Changing a minibinder against a RusA family endodeoxyribonuclease

The target was a RusA family crossover junction endodeoxyribonuclease.

Target sequence: MRFTIPGDPRTKKNSSQILRNRRTGKPFVAPSKAYAQYQRDCGWHLKSLFIDEPVNLKCTYYMRTRRKVDLTNLNSAICDVLVHHKVIKDDDSKIIVAMDGSRVRYDKENPRVEIEITRIED

Starting binder: SERRRLERTERILREQAKIIAKRERKLAALQRELRRLERSGGGGDARRRIAYLRRLVVPGKKNIREAKEHYLRRRARFERAKAAYEQ

Modelled complex:
């Protein structure tokens, strides 16, 4: 099972926006509008399969630039996207057993995430 | 147990059907907007919206169709397993 999410891969950083309540002046934490829009748009490139069996999740991240990035942060963000859109039921170790072959690459002209989900027989 | 596995699969099938139906409604709304904009021939804002919608509608159609095919295969397997268990 394969999916391609177009666009520069994003990490799910602890970089929520801090907004201010106009009436009280108190700060509160909200997700960035850009990230929320990205997550919603990802869904149209995914299938709501509710995968609920052991799989290998191979993700190839084609970055727009050669910047430093943590593969583990990319993996965490993509797992959240897949759960959010019900491609997989959950991202625990009974479903995502491995992420073998996941890696960072570079493609300025066509940044994207290529996702391959394969069953694992234990 | 096989009973628990069947009950879980039945729950998943219901949830999968709900999500597919919801996405179909949302996609239909996007398609109506796209067709309206293409008929109107508006200015630069409309062109950008058309390009955005086309990037979503085309893969959205394909992925919904494939999710429905997957749902039907899962349902067929479930019905066979249920019949065997109840025999």
């Amino acid at each position: 099972m394969r999916f391609t999410i177009p666009g520069d891969p994003r990490t799910k950083k602890n970089s929520s926006q801090i907004l201010r309540n106009r009436r009280t002046g108190k700060p509160f934490v909200a997700p960035s509008k850009a990230y929320a829009q990205y997550q919603r748009d990802c869904g149209w490139h995914l299938k709501s399969l509710f995968i609920d069996e052991p799989v290998n999740l191979k993700c190839t991240y084609y970055m727009r630039t050669r910047r430093k990035v943590d593969l583990t942060n990319l993996n965490s963000a993509i797992c959240d996207v897949l759960v959010h859109h019900k491609v997989i039921k959950d991202d625990d170790s009974k479903i995502i057993v491995a992420m073998d072959g996941s890696r960072v690459r570079y493609d300025k002209e066509n940044p994207r995430v290529e996702i391959e989900i394969t069953r694992i027989e234990d | 147990s096989e009973r628990r596995r069947l009950e879980r699969t039945e729950r998943i099938l219901r949830e999968q059907a709900k999500i597919i139906a919801k996405r179909e409604r949302k996609l239909a709304a996007l398609q109506r907007e796209l067709r309206r904009l293409e008929r109107s021939g508006g200015g630069g804002d409309a062109r950008r919206r058309i390009a955005y919608l086309r990037r979503l509608v085309v893969p959205g159609k394909k992925n919904i169709r494939e999710a429905k095919e997957h749902y039907l295969r899962r349902r067929a397997r479930f019905e066979r397993a249920k019949a065997a268990y109840e025999q």

All structures and binding effects here are computed estimates that only experiments could confirm.

Step 1. Ile12 to Ala with Asn63 to Gln was flagged for a large predicted affinity loss. In the starting binder, Ile12 on the first helix rested against target Phe50, while Asn63 on the second hydrogen-bonded to the backbone of target Trp44. Alanine offers less hydrophobic surface and glutamine puts the amide farther out, but the variant could not be placed reliably, so neither explanation could be checked.

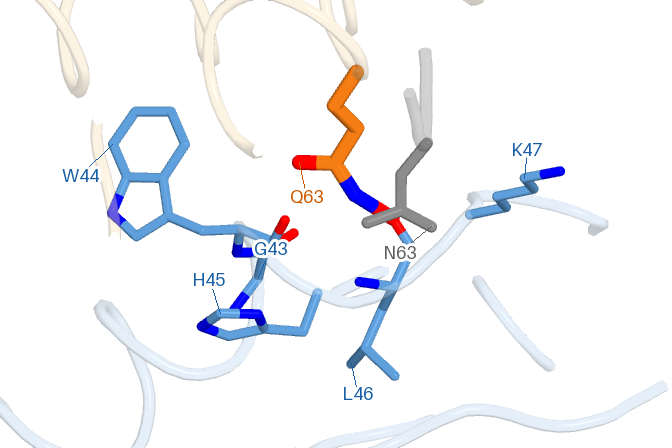
Asn63 to Gln near target Trp44, His45 and Lys47, with the old side chain gray, the new one orange and target residues blue. Here and below, any dashes link polar atoms that lie close in one sampled model; only those that persist from model to model count as bonds in the text.

Step 2. Arg8 to Leu with Gly60 to Lys appeared strongly detrimental to predicted binding. Arg8, on the first helix, had formed a salt bridge with target Asp52, which leucine cannot do. Gly60, on the second, had only grazed target Trp44, and lysine may have been too bulky there. No dependable complex emerged, and the starting binder remained the parent, the best design so far.

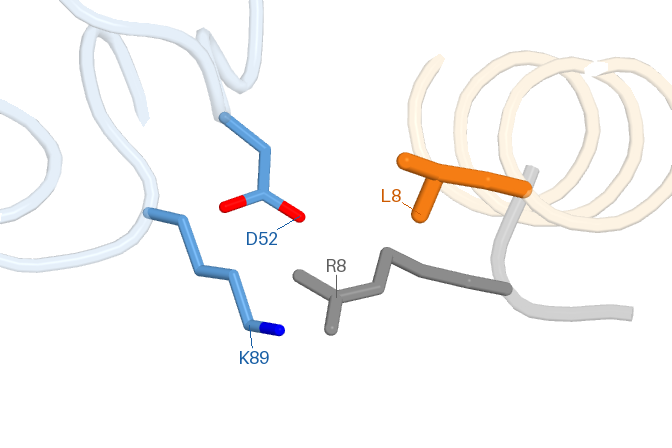
Arg8 to Leu near target Asp52 and Lys89.

Step 3. Introducing Arg23 to Gln and Tyr52 to Lys increased the predicted affinity. On the first helix, Gln23 traded arginine's contacts with target Gly43 and Trp44 for a hydrogen bond to target Ser48. On the second, Lys52 replaced tyrosine's hydrogen bond to target Asp41 with a salt bridge, pairing opposite charges. Either could have helped, and both were carried into the new parent.

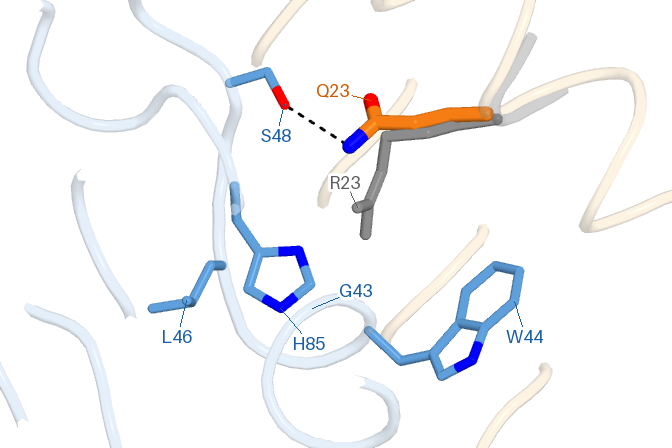
Arg23 to Gln near target Gly43, Trp44 and Ser48.

Step 4. With Arg8 to Lys and Asn63 to Asp, the modelled grip loosened greatly, and no trustworthy binding arrangement was found. Both changes look conservative. However, lysine has less reach toward target Asp52, and aspartate lacks the amide hydrogen that Asn63 probably donated to the backbone of target Trp44. The parent stayed.

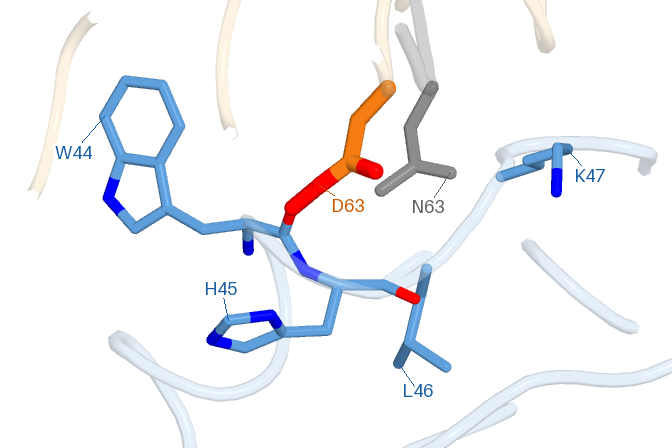
Asn63 to Asp near target Trp44, His45, Leu46 and Lys47.

Step 5. In the variant with Lys26 to Met and Asn63 to Tyr, predicted binding was far weaker than in the parent, and its position was uncertain. Lys26, on the first helix, had lain against target Trp44. Asn63 had fitted closely along the target from Trp44 to Lys47, where a tyrosine ring might not find room. Neither change was kept.

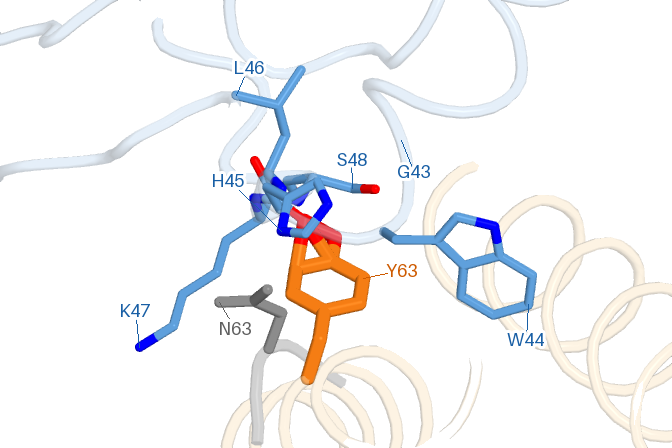
Asn63 to Tyr beside the target stretch from Gly43 to Ser48.

Step 6. In silico, Gln23 to Met with Arg74 to Gln sent affinity far below the parent's, and the pair was dropped. Methionine is a poor substitute for glutamine's hydrogen bond to target Ser48. Glutamine may be too short to reach the backbone of target Leu49 and Phe50, as Arg74 had from the second helix. Without a reliable complex, these remained guesses.

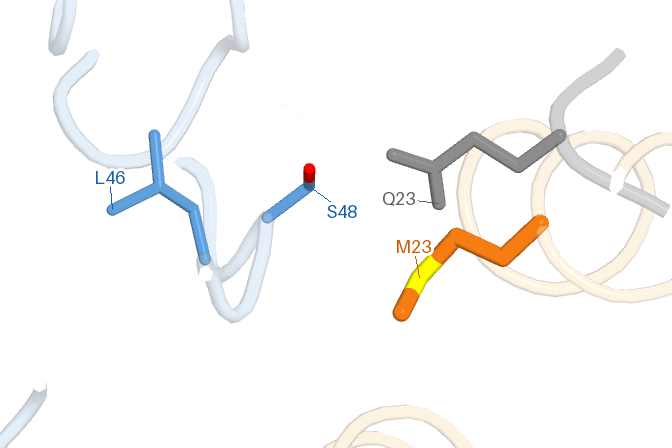
Gln23 to Met near target Leu46 and Ser48.

Step 7. Leu56 to Asn with Ala67 to Glu was flagged as making little difference to predicted affinity. Both lay on the second helix. Asn56 kept leucine's contact with target Trp44 and added a hydrogen bond to target His45, while Glu67 hydrogen-bonded to target Ser48, which alanine had only brushed. Gln23 lost its own bond to that serine, so gains and losses may have cancelled. The parent stayed.

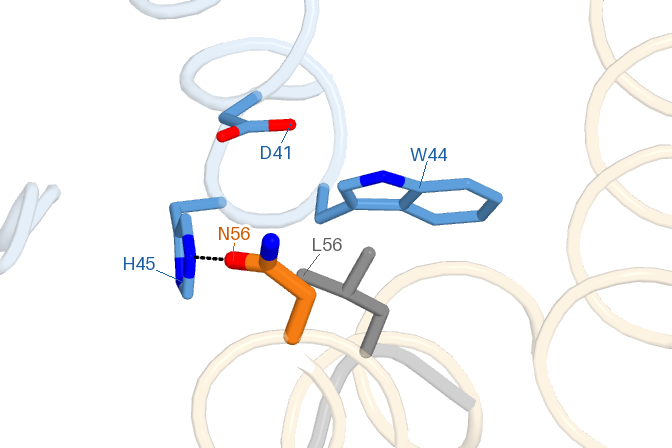
Leu56 to Asn near target Asp41, Trp44 and His45.

Step 8. Lys26 to Asn with Asn63 to Gln appeared very harmful to predicted binding, gave no credible placement and was discarded. Asparagine offers a shorter stretch of hydrocarbon than lysine to the ring of target Trp44. Glutamine at 63 had now fared badly with different companions, suggesting, without proving, that the length of Asn63 mattered.

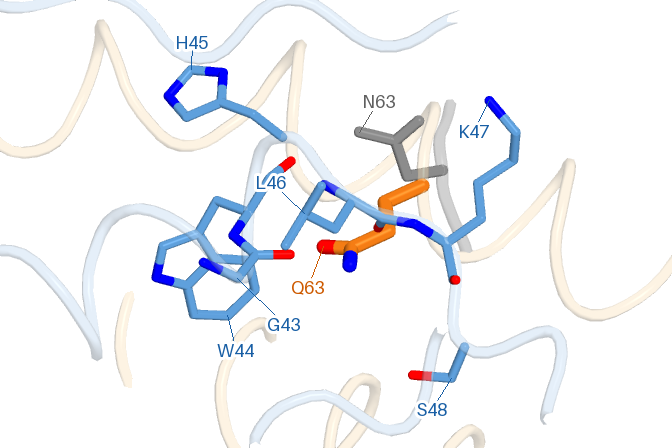
Asn63 to Gln near target Trp44, His45 and Lys47, with the variant laid onto the earlier design's pose.

Step 9. Introducing Glu15 to Tyr and Arg74 to Glu decreased the predicted affinity. Tyr15, on the first helix, touched target Phe50 as glutamate had. Glu74 made no lasting contact, plausibly because a carboxylate cannot donate arginine's hydrogen bonds to the backbone of target Leu49 and Phe50. Binder Gln16 gained contacts with those residues, but the parent remained ahead.

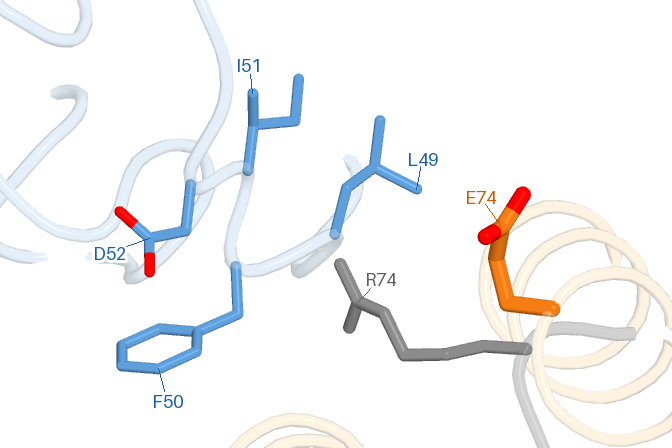
Arg74 to Glu near target Leu49, Phe50 and Asp52.

Step 10. With Leu56 to Ile and Glu66 to Arg, the computed grip loosened sharply, leaving no convincing complex. Glu66, on the second helix, had formed a salt bridge with target Lys47, so arginine would have brought like charges together. Isoleucine's branching might also have fitted poorly against target Trp44. Both changes were set aside.

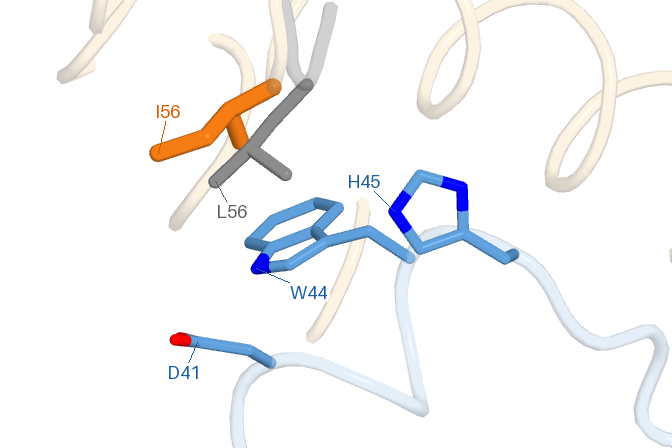
Leu56 to Ile near target Asp41, Trp44 and His45.

Step 11. In the variant with Lys26 to Phe and His70 to Ser, modelled binding was much weaker than in the parent, which was retained. Phe26 still met target Trp44, but the small Ser70 on the second helix hardly reached target Leu49, which histidine had covered. Binder Ile19 also lost touch with target Phe50. Thinner coverage of this hydrophobic loop may have contributed.

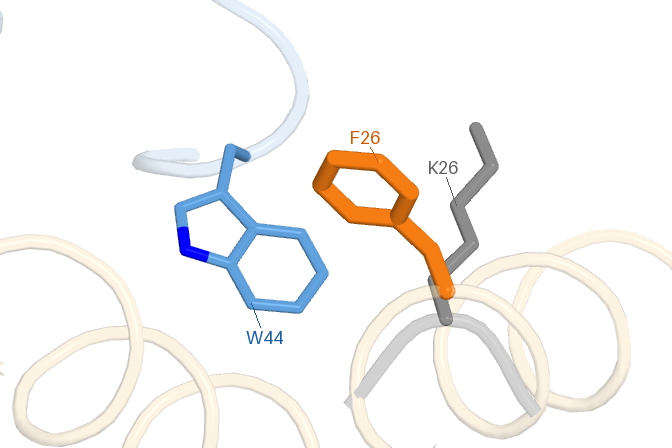
Lys26 to Phe beside target Trp44, with the old binder laid onto the new pose.

Step 12. In silico, Lys27 in place of Leu27 improved affinity over the parent, and Leu27 to Lys was carried forward. Both side chains lay against target Trp44 from the first helix. Lysine can offer an aromatic ring both a hydrocarbon stem and a favorable positive charge, which may explain the gain. Elsewhere, binder Gln16 picked up target Phe50, and Ile19 exchanged that residue for target His85.

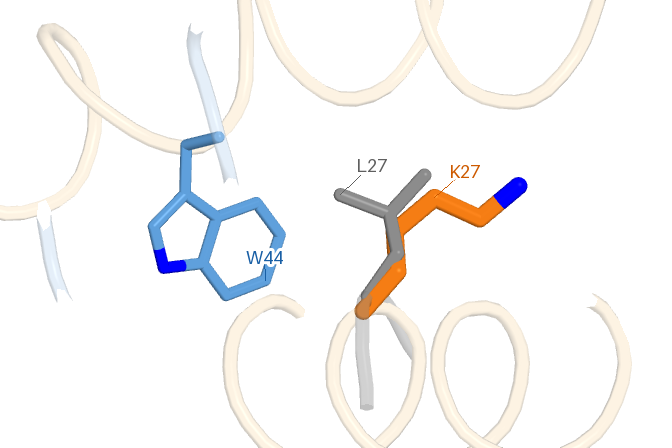
Leu27 to Lys beside target Trp44.

Step 13. Ala67 to Val with His70 to Asn was flagged for a large predicted affinity loss. Val67 made fuller contact with target Lys47 and Ser48, and Asn70 still touched target Leu49. Across on the first helix, Gln16 and Ile19 lost their recently gained contacts. The local contacts did not explain so large a drop, and the parent stayed.

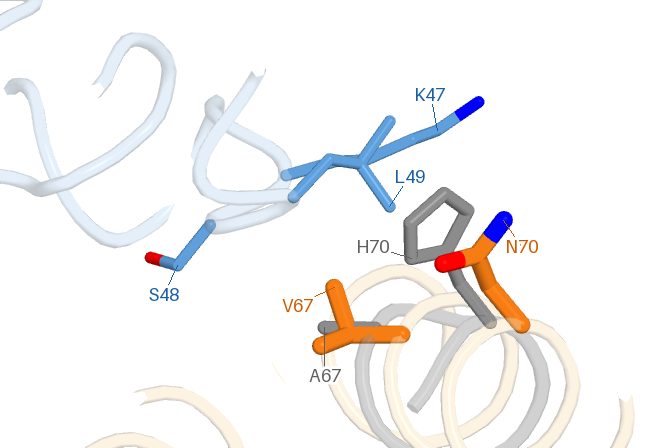
Ala67 to Val and His70 to Asn near target Lys47, Ser48 and Leu49.

Step 14. Gly60 to Ala appeared detrimental to predicted binding and was not kept. In the parent, Gly60 came close enough to target Trp44 for a hydrogen bond between their backbones. Alanine replaced that bond with simple contact, and binder Lys27 lost its hold on the tryptophan. Even a methyl group seemed to obstruct this close approach, consistent with the lysine in step 2.

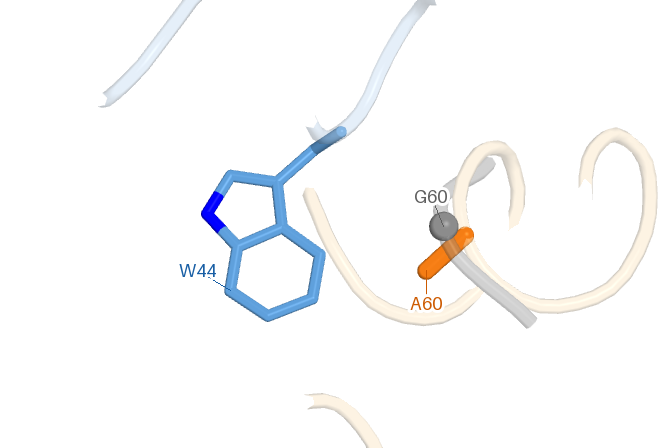
Gly60 to Ala beside target Trp44.

Step 15. Introducing Ile19 to Phe and Ala67 to Ser increased the predicted affinity. Phe19 kept isoleucine's contacts with target Ser48, His85 and Lys86, and its larger ring also reached target Phe50. Ser67 added little bulk but hydrogen-bonded to the side chain and backbone of target Ser48. Their shares could not be separated, and both entered the new parent.

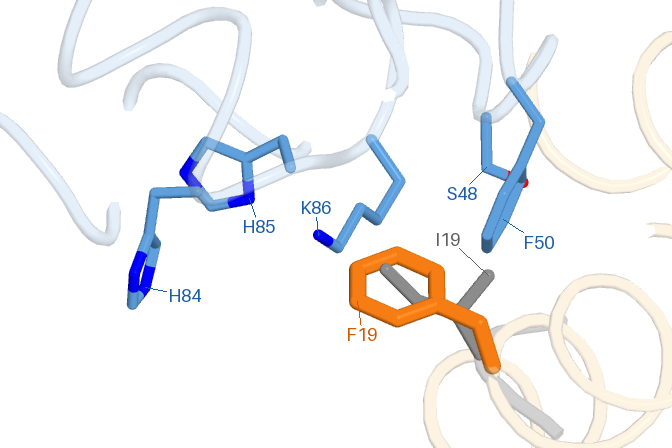
Ile19 to Phe among target Ser48, Phe50, His85 and Lys86.

Step 16. With Arg8 to Phe and Arg55 to Tyr, the predicted grip loosened drastically, and the binder could not be positioned with confidence. Arg55, on the second helix, had only skimmed target His45, whereas Arg8 had held the salt bridge to target Asp52. Losing that bridge seemed the likelier cause, though it was not tested alone. The parent stayed.

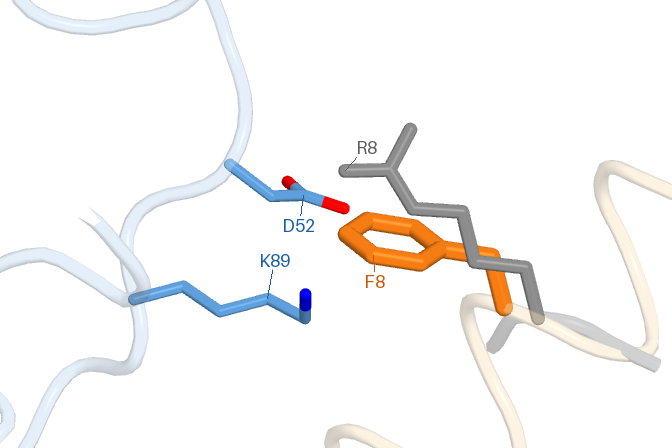
Arg8 to Phe near target Asp52 and Lys89, with the variant laid onto the earlier design's pose.

Step 17. In the variant with Ser67 to Asn and His70 to Trp, computed binding was far weaker than in the parent, and neither change was kept. Asn67 bonded to the backbone of target Leu46 instead of to Ser48, while Trp70 still met target Leu49. The binder shifted, perhaps to accommodate the larger side chains, and its Ile12 and Glu15 lost contacts around target Phe50 and Asp52.

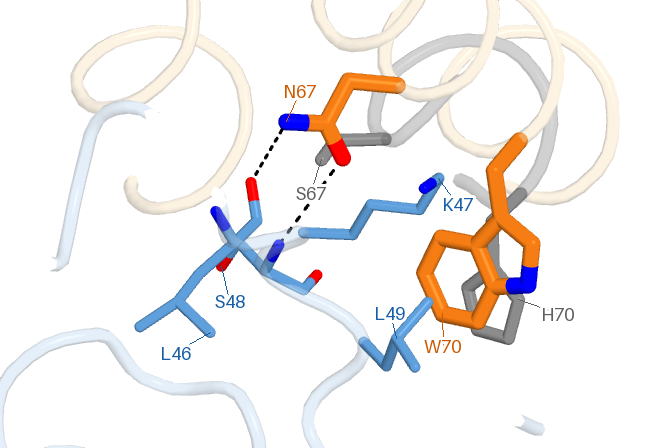
Ser67 to Asn and His70 to Trp near target Leu46, Lys47, Ser48 and Leu49.

The best design came from step 15 and carried Ile19 to Phe, Arg23 to Gln, Leu27 to Lys, Tyr52 to Lys and Ala67 to Ser. Its predicted binding was far better than the starting binder's, and its interface was modelled with confidence.

Final binder: SERRRLERTERILREQAKFIAKQERKKAALQRELRRLERSGGGGDARRRIAKLRRLVVPGKKNIRESKEHYLRRRARFERAKAAYEQ

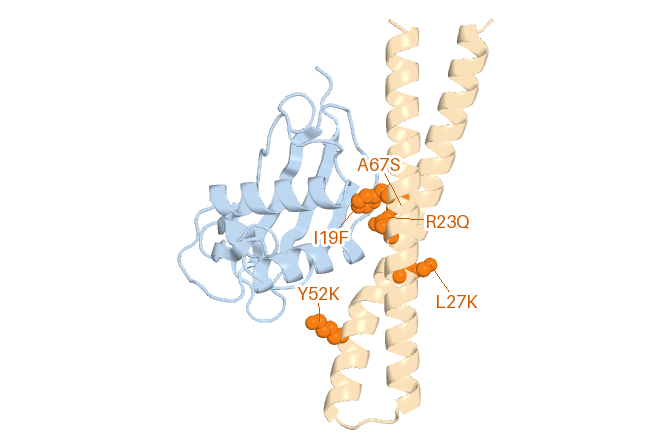
The final complex, with the target pale blue, the binder pale orange and side chains that differ from the start as orange spheres.

The predictions favored a binder that surrounded target Trp44 and followed the loop after it. Binder Lys26, Lys27, Leu30 and Leu56 supplied hydrocarbon surface for the tryptophan, while Gly60 and the short amide of Asn63 bonded to its backbone. Target Ser48 suited polar partners at binder positions 16, 23 and 67. Target Phe50 was covered by Ile12, Glu15, Gln16 and the aromatic Phe19, and target Leu49 by His70, with Arg74 bonding to the loop backbone. Opposite charges paired binder Arg8 with target Asp52 and binder Glu66 with target Lys47. The salt bridge from binder Lys52 was not evident in the final model, so its role was less certain.

The predictions argued against adding a side chain at binder position 60, reversing the charge at 66 or 74, and replacing Arg8, Lys26, Asn63 or His70. Only the first warning rested on an isolated change, while the others came from pairs and deserve more caution.